# Tuning a minibinder against a CHAP domain-containing protein

The target is a CHAP domain-containing protein from Pseudomonadota: MEFVDPLGLKSCSERIVDAANELNDNPLYSYVSAYGFGDHTNKCNLFVSDVLKKADIQPPERERKLVFFGGGPITAGTWADTTKEIPGFDIVTQPKPGDIVAISHEYADATGHVAIVSDIANDSGETIGAGGNGSHTTNWPWDKELSPKGTPVYRRCKEE

The starting minibinder is: MRTRREAFEIFIAELRIMFGIDPSPAFKRTVDRLARRLHRGEISKDEFADALRAEVRREHGGRLPPDLRQELNMGVRRYAEAVRAAA

The two are predicted to dock like this:
């Protein structure tokens, strides 16, 4: 039985792309913004978590929730760690729009970078993710721009 | 609503749980002093966060793994909000 959208519903990947576009170009995710993790924090994983929430996908969160520590969005390093299973997502080798792409890299206050694949054109593409000035679209051949910082890992949402 | 003292005791307890730190009396006095200064408006949330992160790194004994650095960033900010919100 082929999947059909009897109510006009989108696939999970389509919902992710649409959500990322809706949250794009948003200074709420800037380093200096007080939103979420507070001012002067890297917010790339927070952005991805909010995209997933807007797409009606339960974002993966850390275990253990204390008053001040634990809970909240998993790190970019976790998204990039191929030894970790993330419920609701599969690791894939060929990126497509809607995929979560991450690299592991040591930063002062982050474990890497994580973003949404928004478009693929030939052997290049675009991601939407949080940078220093907010969410924005970044052009890439991911293999070339991210390779010096780590090997990219792509994860795709599972339909239920 | 939590008092400043309740927030302090919770933060110290959670440092043990999350970071495996056994906070020294000197560390606790320093954290409490920073929290009182923040509560009184004598330092900003940014100054508090920077100082407290440095003290936790020192008490931990070295460079924190990336996952713990993000935990510390979040926890310090949440604690700062609790200190500012305390009556």
């Amino acid at each position: 039985m082929e999947f059909v959208d009897p109510l006009g519903l989108k696939s999970c990947s389509e919902r992710i792309v649409d959500a990322a576009n809706e949250l794009n170009d948003n200074p709420l995710y800037s380093y200096v913004s007080a939103y979420g993790f507070g001012d002067h924090t890297n917010k790339c994983n927070l952005f991805v978590s909010d995209v997933l929430k807007k797409a009606d996908i339960q974002p993966p969160e850390r275990e253990r929730k204390l008053v001040f520590f634990g809970g909240g969005p998993i790190t970019a390093g976790t998204w990039a760690d191929t030894t970790k299973e993330i419920p609701g997502f599969d690791i894939v080798t060929q990126p497509k729009p809607g995929d979560i792409v991450a690299i592991s890299h040591e930063y002062a206050d982050a474990t890497g970078h994580v973003a949404i694949v928004s478009d693929i054109a030939n052997d290049s593409g675009e991601t939407i993710g949080a940078g220093g000035n907010g969410s924005h679209t970044t052009n890439w051949p991911w293999d070339k721009e991210l390779s010096p910082k780590g090997t990219p890992v792509y994860r795709r949402c599972k339909e239920e | 609503m939590r008092t400043r003292r309740e927030a302090f005791e919770i933060f110290i307890a959670e440092l043990r749980i999350m970071f495996g730190i056994d906070p020294s009396p000197a560390f606790k006095r320093t954290v409490d002093r920073l929290a009182r200064r923040l509560h009184r408006g004598e330092i900003s949330k940014d100054e508090f966060a920077d100082a407290l992160r440095a003290e936790v790194r020192r008490e931990h004994g070295g460079r924190l793994p990336p996952d713990l650095r993000q935990e510390l960033n979040m926890g310090v900010r949440r604690y700062a909000e609790a200190v500012r919100a305390a009556a």

All structures and effects here are computed, not measured, and come from comparing predicted interfaces.

## 1. What do E14D and P65D do?

Computed binding goes up, and this variant becomes the working design. In the binder's first helix, the shorter Asp14 keeps glutamate's hydrogen bonds to the backbone of target Val67 and Phe68, giving up only its packing against Val67. Binder loop position 65 has no lasting target contact before or after, so the contacts leave the gain unexplained.

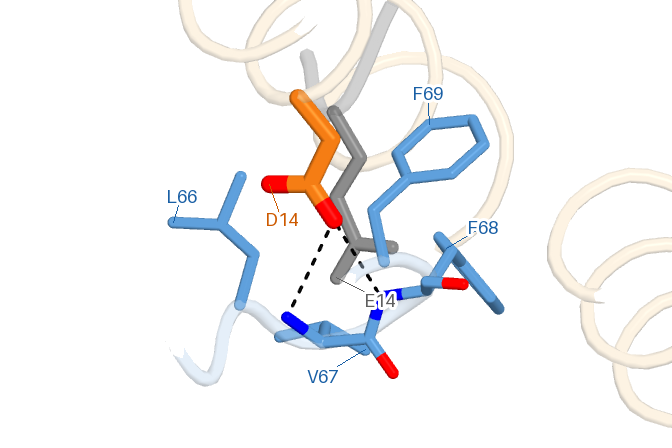
E14D beside target Leu66 to Phe69, with the old side chain gray, the new one orange and target residues blue. In every panel, a dashed line is a polar contact in that particular model; the description keeps to bonds found in a majority of the models.

## 2. How do D67W, R69V and N73S fare?

The predicted effect is positive, and all three fourth-helix mutations carry forward. Binder Ser73 gains packing against target Phe37, while Val69, like the arginine before it, only grazes the target. Binder Trp67 trades a hydrogen bond to target Thr75 for glancing contacts. The Phe37 contact may help, but no mutation is isolated.

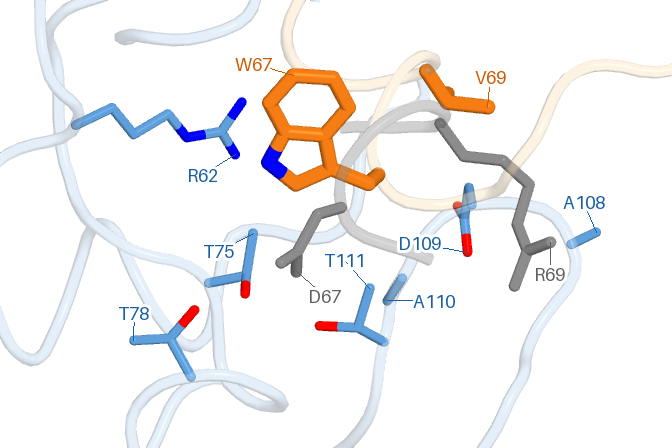
R69V and D67W near target Arg62, Thr75 and Ala108 to Thr111.

## 3. What follows from D14E and Q70A?

Computed binding drops sharply, so the working design stands. The variant has no reliably predicted position on the target. Binder Glu14 was tolerated at the start, which points to Q70A: alanine cannot make the hydrogen bonds that binder Gln70, in the fourth helix, forms with target Asn45 and Arg62.

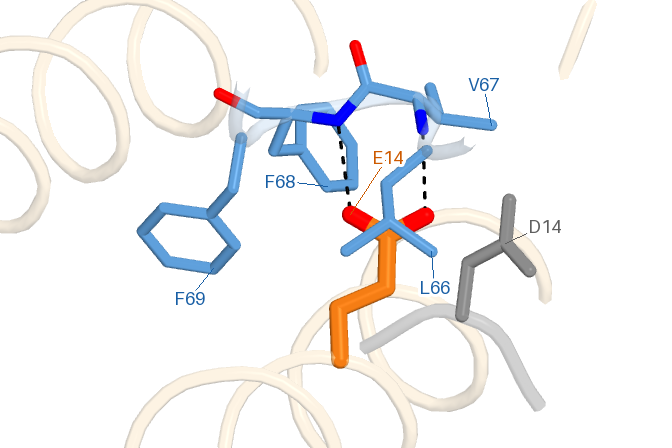
D14E with target Leu66 to Phe69.

## 4. What about I17E with R78E?

This variant is predicted to bind worse and is dropped. In the fourth helix, binder Glu78 turns a like-charge approach to target Arg64 into a salt bridge, but loses hydrogen bonds to the backbone of target Phe68 and Gly70. Binder Glu17 still packs against target Leu66, perhaps a poor neighbor for a charge. Either mutation could be responsible.

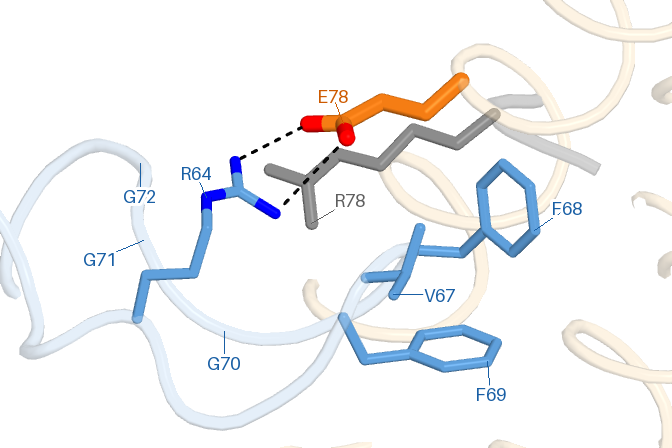
R78E with target Arg64 and Val67 to Gly72.

## 5. Where do F19Y and D46E lead?

The predicted effect is negative, and neither is kept. Binder Tyr19 rests on target Phe69 as phenylalanine did, and position 46, in the third helix, stays clear of the target. Binder Met74 loses its packing with target Arg62. The added hydroxyl may suit a nonpolar patch poorly, though the contacts show no clear cause.

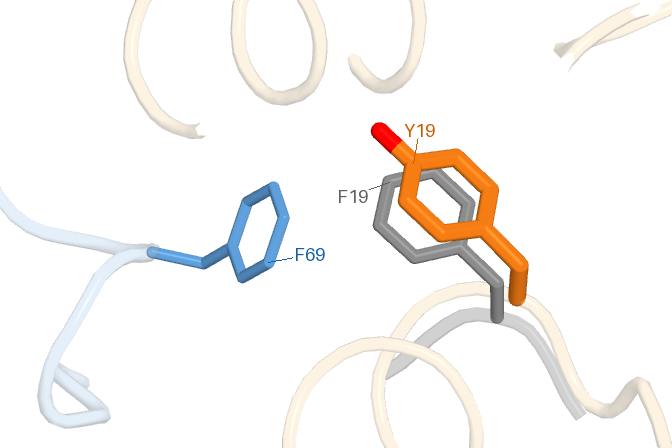
F19Y beside target Phe69.

## 6. How does the binder take W67E and Q70T?

It is predicted to bind far worse, and the working design is unchanged. Binder Glu67 gains a hydrogen bond to target Thr78 and a salt bridge with target Lys84. Binder Thr70, however, lies against target Thr75, abandoning glutamine's contacts with Phe37, Asn45 and Arg62. Threonine is probably too short to reach them.

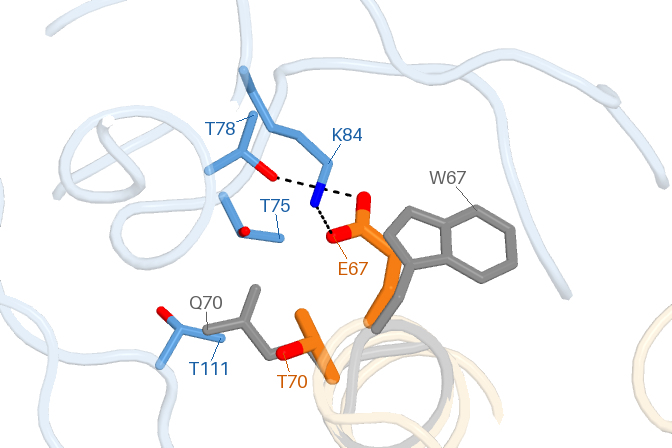
Q70T and W67E near target Thr75, Thr78, Lys84 and Thr111, with the old binder overlaid on the new pose.

## 7. What happens with A7N and W67D?

Computed binding rises, giving a new working design. In the first helix, binder Asn7 packs against target Phe68, which alanine only brushed. The restored Asp67 touches the target lightly, as tryptophan did, and binder Gln70 gains a hydrogen bond to the backbone of target Asn42. Either mutation may contribute.

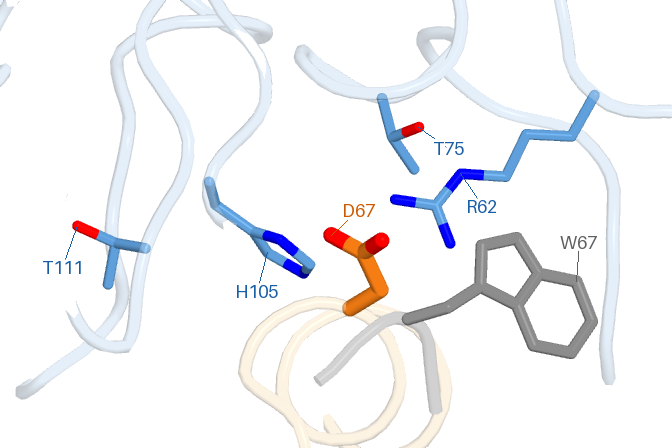
W67D near target Arg62, Thr75, His105 and Thr111.

## 8. What comes of E71S and R78K?

Predicted binding is about the same, and the variant is not adopted. In the fourth helix, binder Ser71 loses glutamate's salt bridge with target Arg62 and its hydrogen bond to the Gly70 backbone. Binder Lys78 still packs against target Phe68, without arginine's backbone hydrogen bonds or its like-charge approach to Arg64. Losses and relief may cancel, or these polar contacts may matter little.

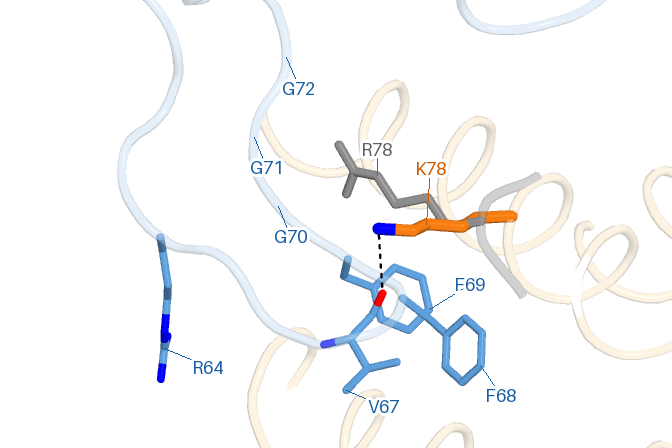
R78K with target Arg64 and Val67 to Gly72.

## 9. What do L15Q and D50E bring?

Computed binding holds roughly level, so the working design stays. Binder Gln15 only skims target Phe69, where leucine packed, and neighboring Met18 and Phe19 also lose packing. In the third helix, binder Glu50 avoids aspartate's like-charge approach to target Asp39, possibly offsetting the looser fit.

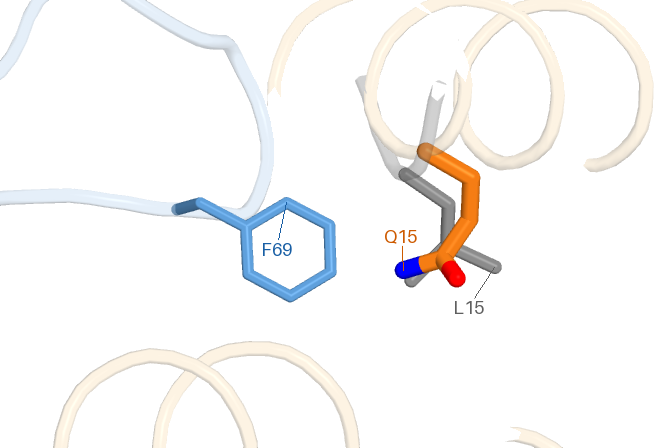
L15Q beside target Phe69.

## 10. How about N7L with R78G?

The predicted effect is neutral, and neither mutation carries forward. Binder Leu7 and Gly78 both retain only faint contact with target Phe68. Glycine also removes arginine's backbone hydrogen bonds and its proximity to target Arg64, suggesting that binder Arg78 offers little net benefit.

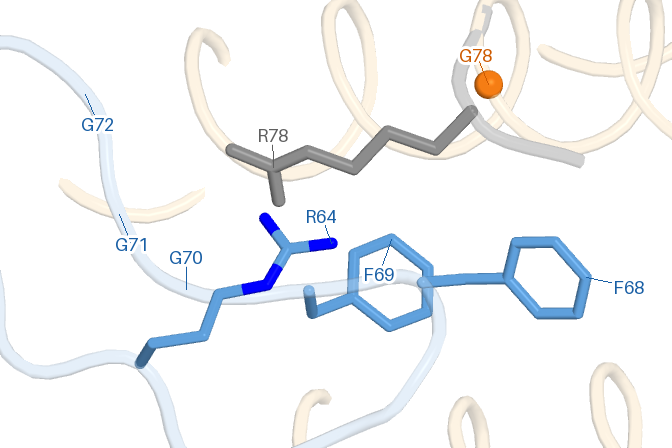
R78G with target Arg64 and Phe68 to Gly72.

## 11. What results from S73L, R77S and R78E?

The predicted effect is strongly negative, and the variant is discarded. The binder shifts, with its bulkier Leu73 now against target Asp109 and Ala110. Binder Ser77 loses arginine's hydrogen bonds to the backbone of target Ala34 and Gly36, and Glu78 only grazes the target. Binder Arg53 also loses its salt bridge with target Asp39. Removing two positive charges from a helix that runs past this aspartate may contribute.

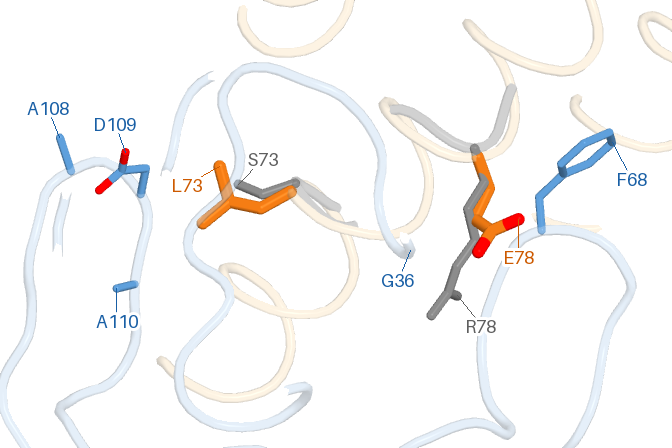
R78E and S73L near target Gly36, Phe68 and Ala108 to Ala110, with the old binder overlaid on the new pose.

## 12. How do R2Y, D67L and M74Y play out?

Computed binding falls steeply, leaving the working design in place. In the binder's opening loop, Tyr2 loses arginine's contact with target Val67, while binder Leu67 remains marginal. Binder Tyr74 keeps methionine's packing against target Phe37, adds Thr41 and hydrogen-bonds to the Asn42 backbone. Binder Gln70 loses its own bond to that backbone, so the larger ring may be competing with it.

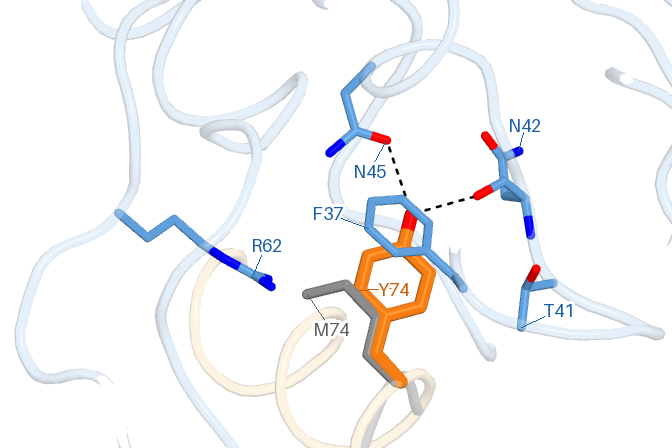
M74Y among target Phe37, Thr41, Asn42, Asn45 and Arg62, with the old binder overlaid on the new pose.

## 13. What is the effect of Q70K and A82I?

The variant is predicted to bind much worse and is set aside. Binder Ile82, in the fourth helix, packs against target Phe68 as alanine did. Binder Lys70 keeps contacts with target Phe37, Asn42 and Asn45 but loses the hydrogen bond to Arg62. Glutamine can both donate and accept hydrogen bonds, whereas lysine only donates and brings positive charge toward that arginine, a plausible cause.

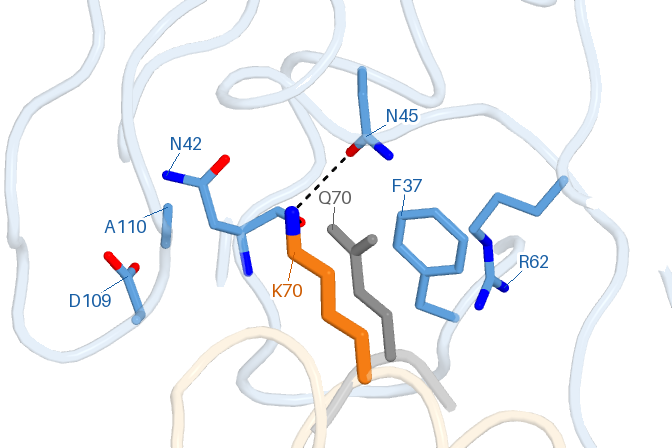
Q70K near target Phe37, Asn42, Asn45 and Arg62.

## 14. Where do F11M, D65G and R78I leave things?

Computed binding goes down a long way, and none is kept. Binder Met11, in the first helix, still packs against target Phe68 and Phe69, and Ile78 against Phe68, while Gly65 stays clear of the target. Binder Gln70 loses its bond to target Asn42. Since glycine was tolerated at binder position 78, arginine's lost hydrogen bonds seem an insufficient explanation. Losing an aromatic ring or loosening the loop may matter more.

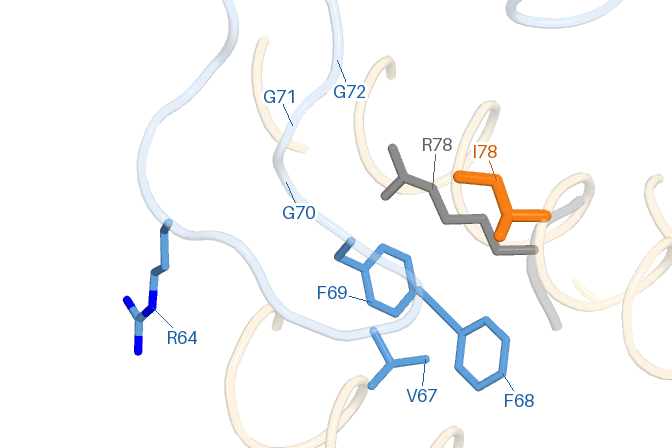
R78I with target Arg64 and Val67 to Gly72.

## 15. What do E71T and R78K do together?

The variant is predicted to bind better and becomes the working design. Binder Thr71 replaces glutamate's salt bridge to target Arg62 with a hydrogen bond and packs against target Phe69. Binder Lys78 stays on target Phe68 and hydrogen-bonds to the Val67 backbone, while binder Arg77 gains a salt bridge with target Asp39. Variant 8 differs only in having Ser71, so threonine makes the difference, probably by pairing a hydroxyl with a methyl group that can pack.

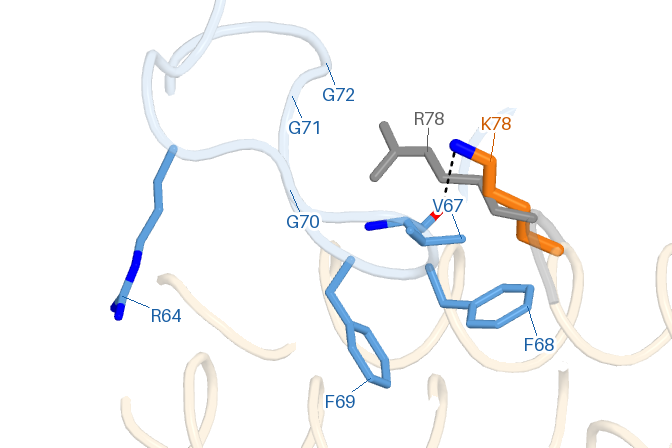
R78K, made alongside E71T, with target Arg64 and Val67 to Gly72.

## What this target wants from a binder

Variant 15 is the best overall, with a confidently modelled interface and far better predicted binding than the start. It carries A7N, E14D, P65D, R69V, E71T, N73S and R78K.

Its sequence is: MRTRRENFEIFIADLRIMFGIDPSPAFKRTVDRLARRLHRGEISKDEFADALRAEVRREHGGRLDPDLVQTLSMGVRKYAEAVRAAA

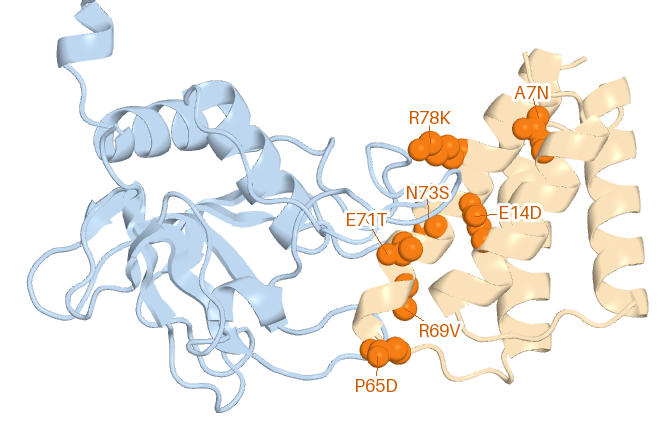
The final complex, with the target pale blue, the binder pale orange and side chains that differ from the start as orange spheres.

The predictions favor a largely nonpolar cradle for the target's Leu66 to Phe69 loop. Binder Ile10, Phe11, Leu15, Ile17, Met18, Phe19, Tyr79 and Ala82 supply it, while Asp14 hydrogen-bonds to the loop's backbone.

On the binder's fourth helix, they most consistently favor Gln70, whose neutral amide links target Asn42, Asn45 and Arg62. Every variant replacing it is predicted to bind far worse, though each carries a second mutation. They also favor threonine over serine at binder position 71, a small Ser73 and flexible Met74 beside target Phe37, and positive Arg53 and Arg77 facing target Asp39. Binder position 78 tolerates arginine, lysine or glycine.

On the evidence of combined mutations, the predictions discourage bulkier residues at binder positions 73 and 74, glutamate or isoleucine at 78, and trading established contacts for a new salt bridge.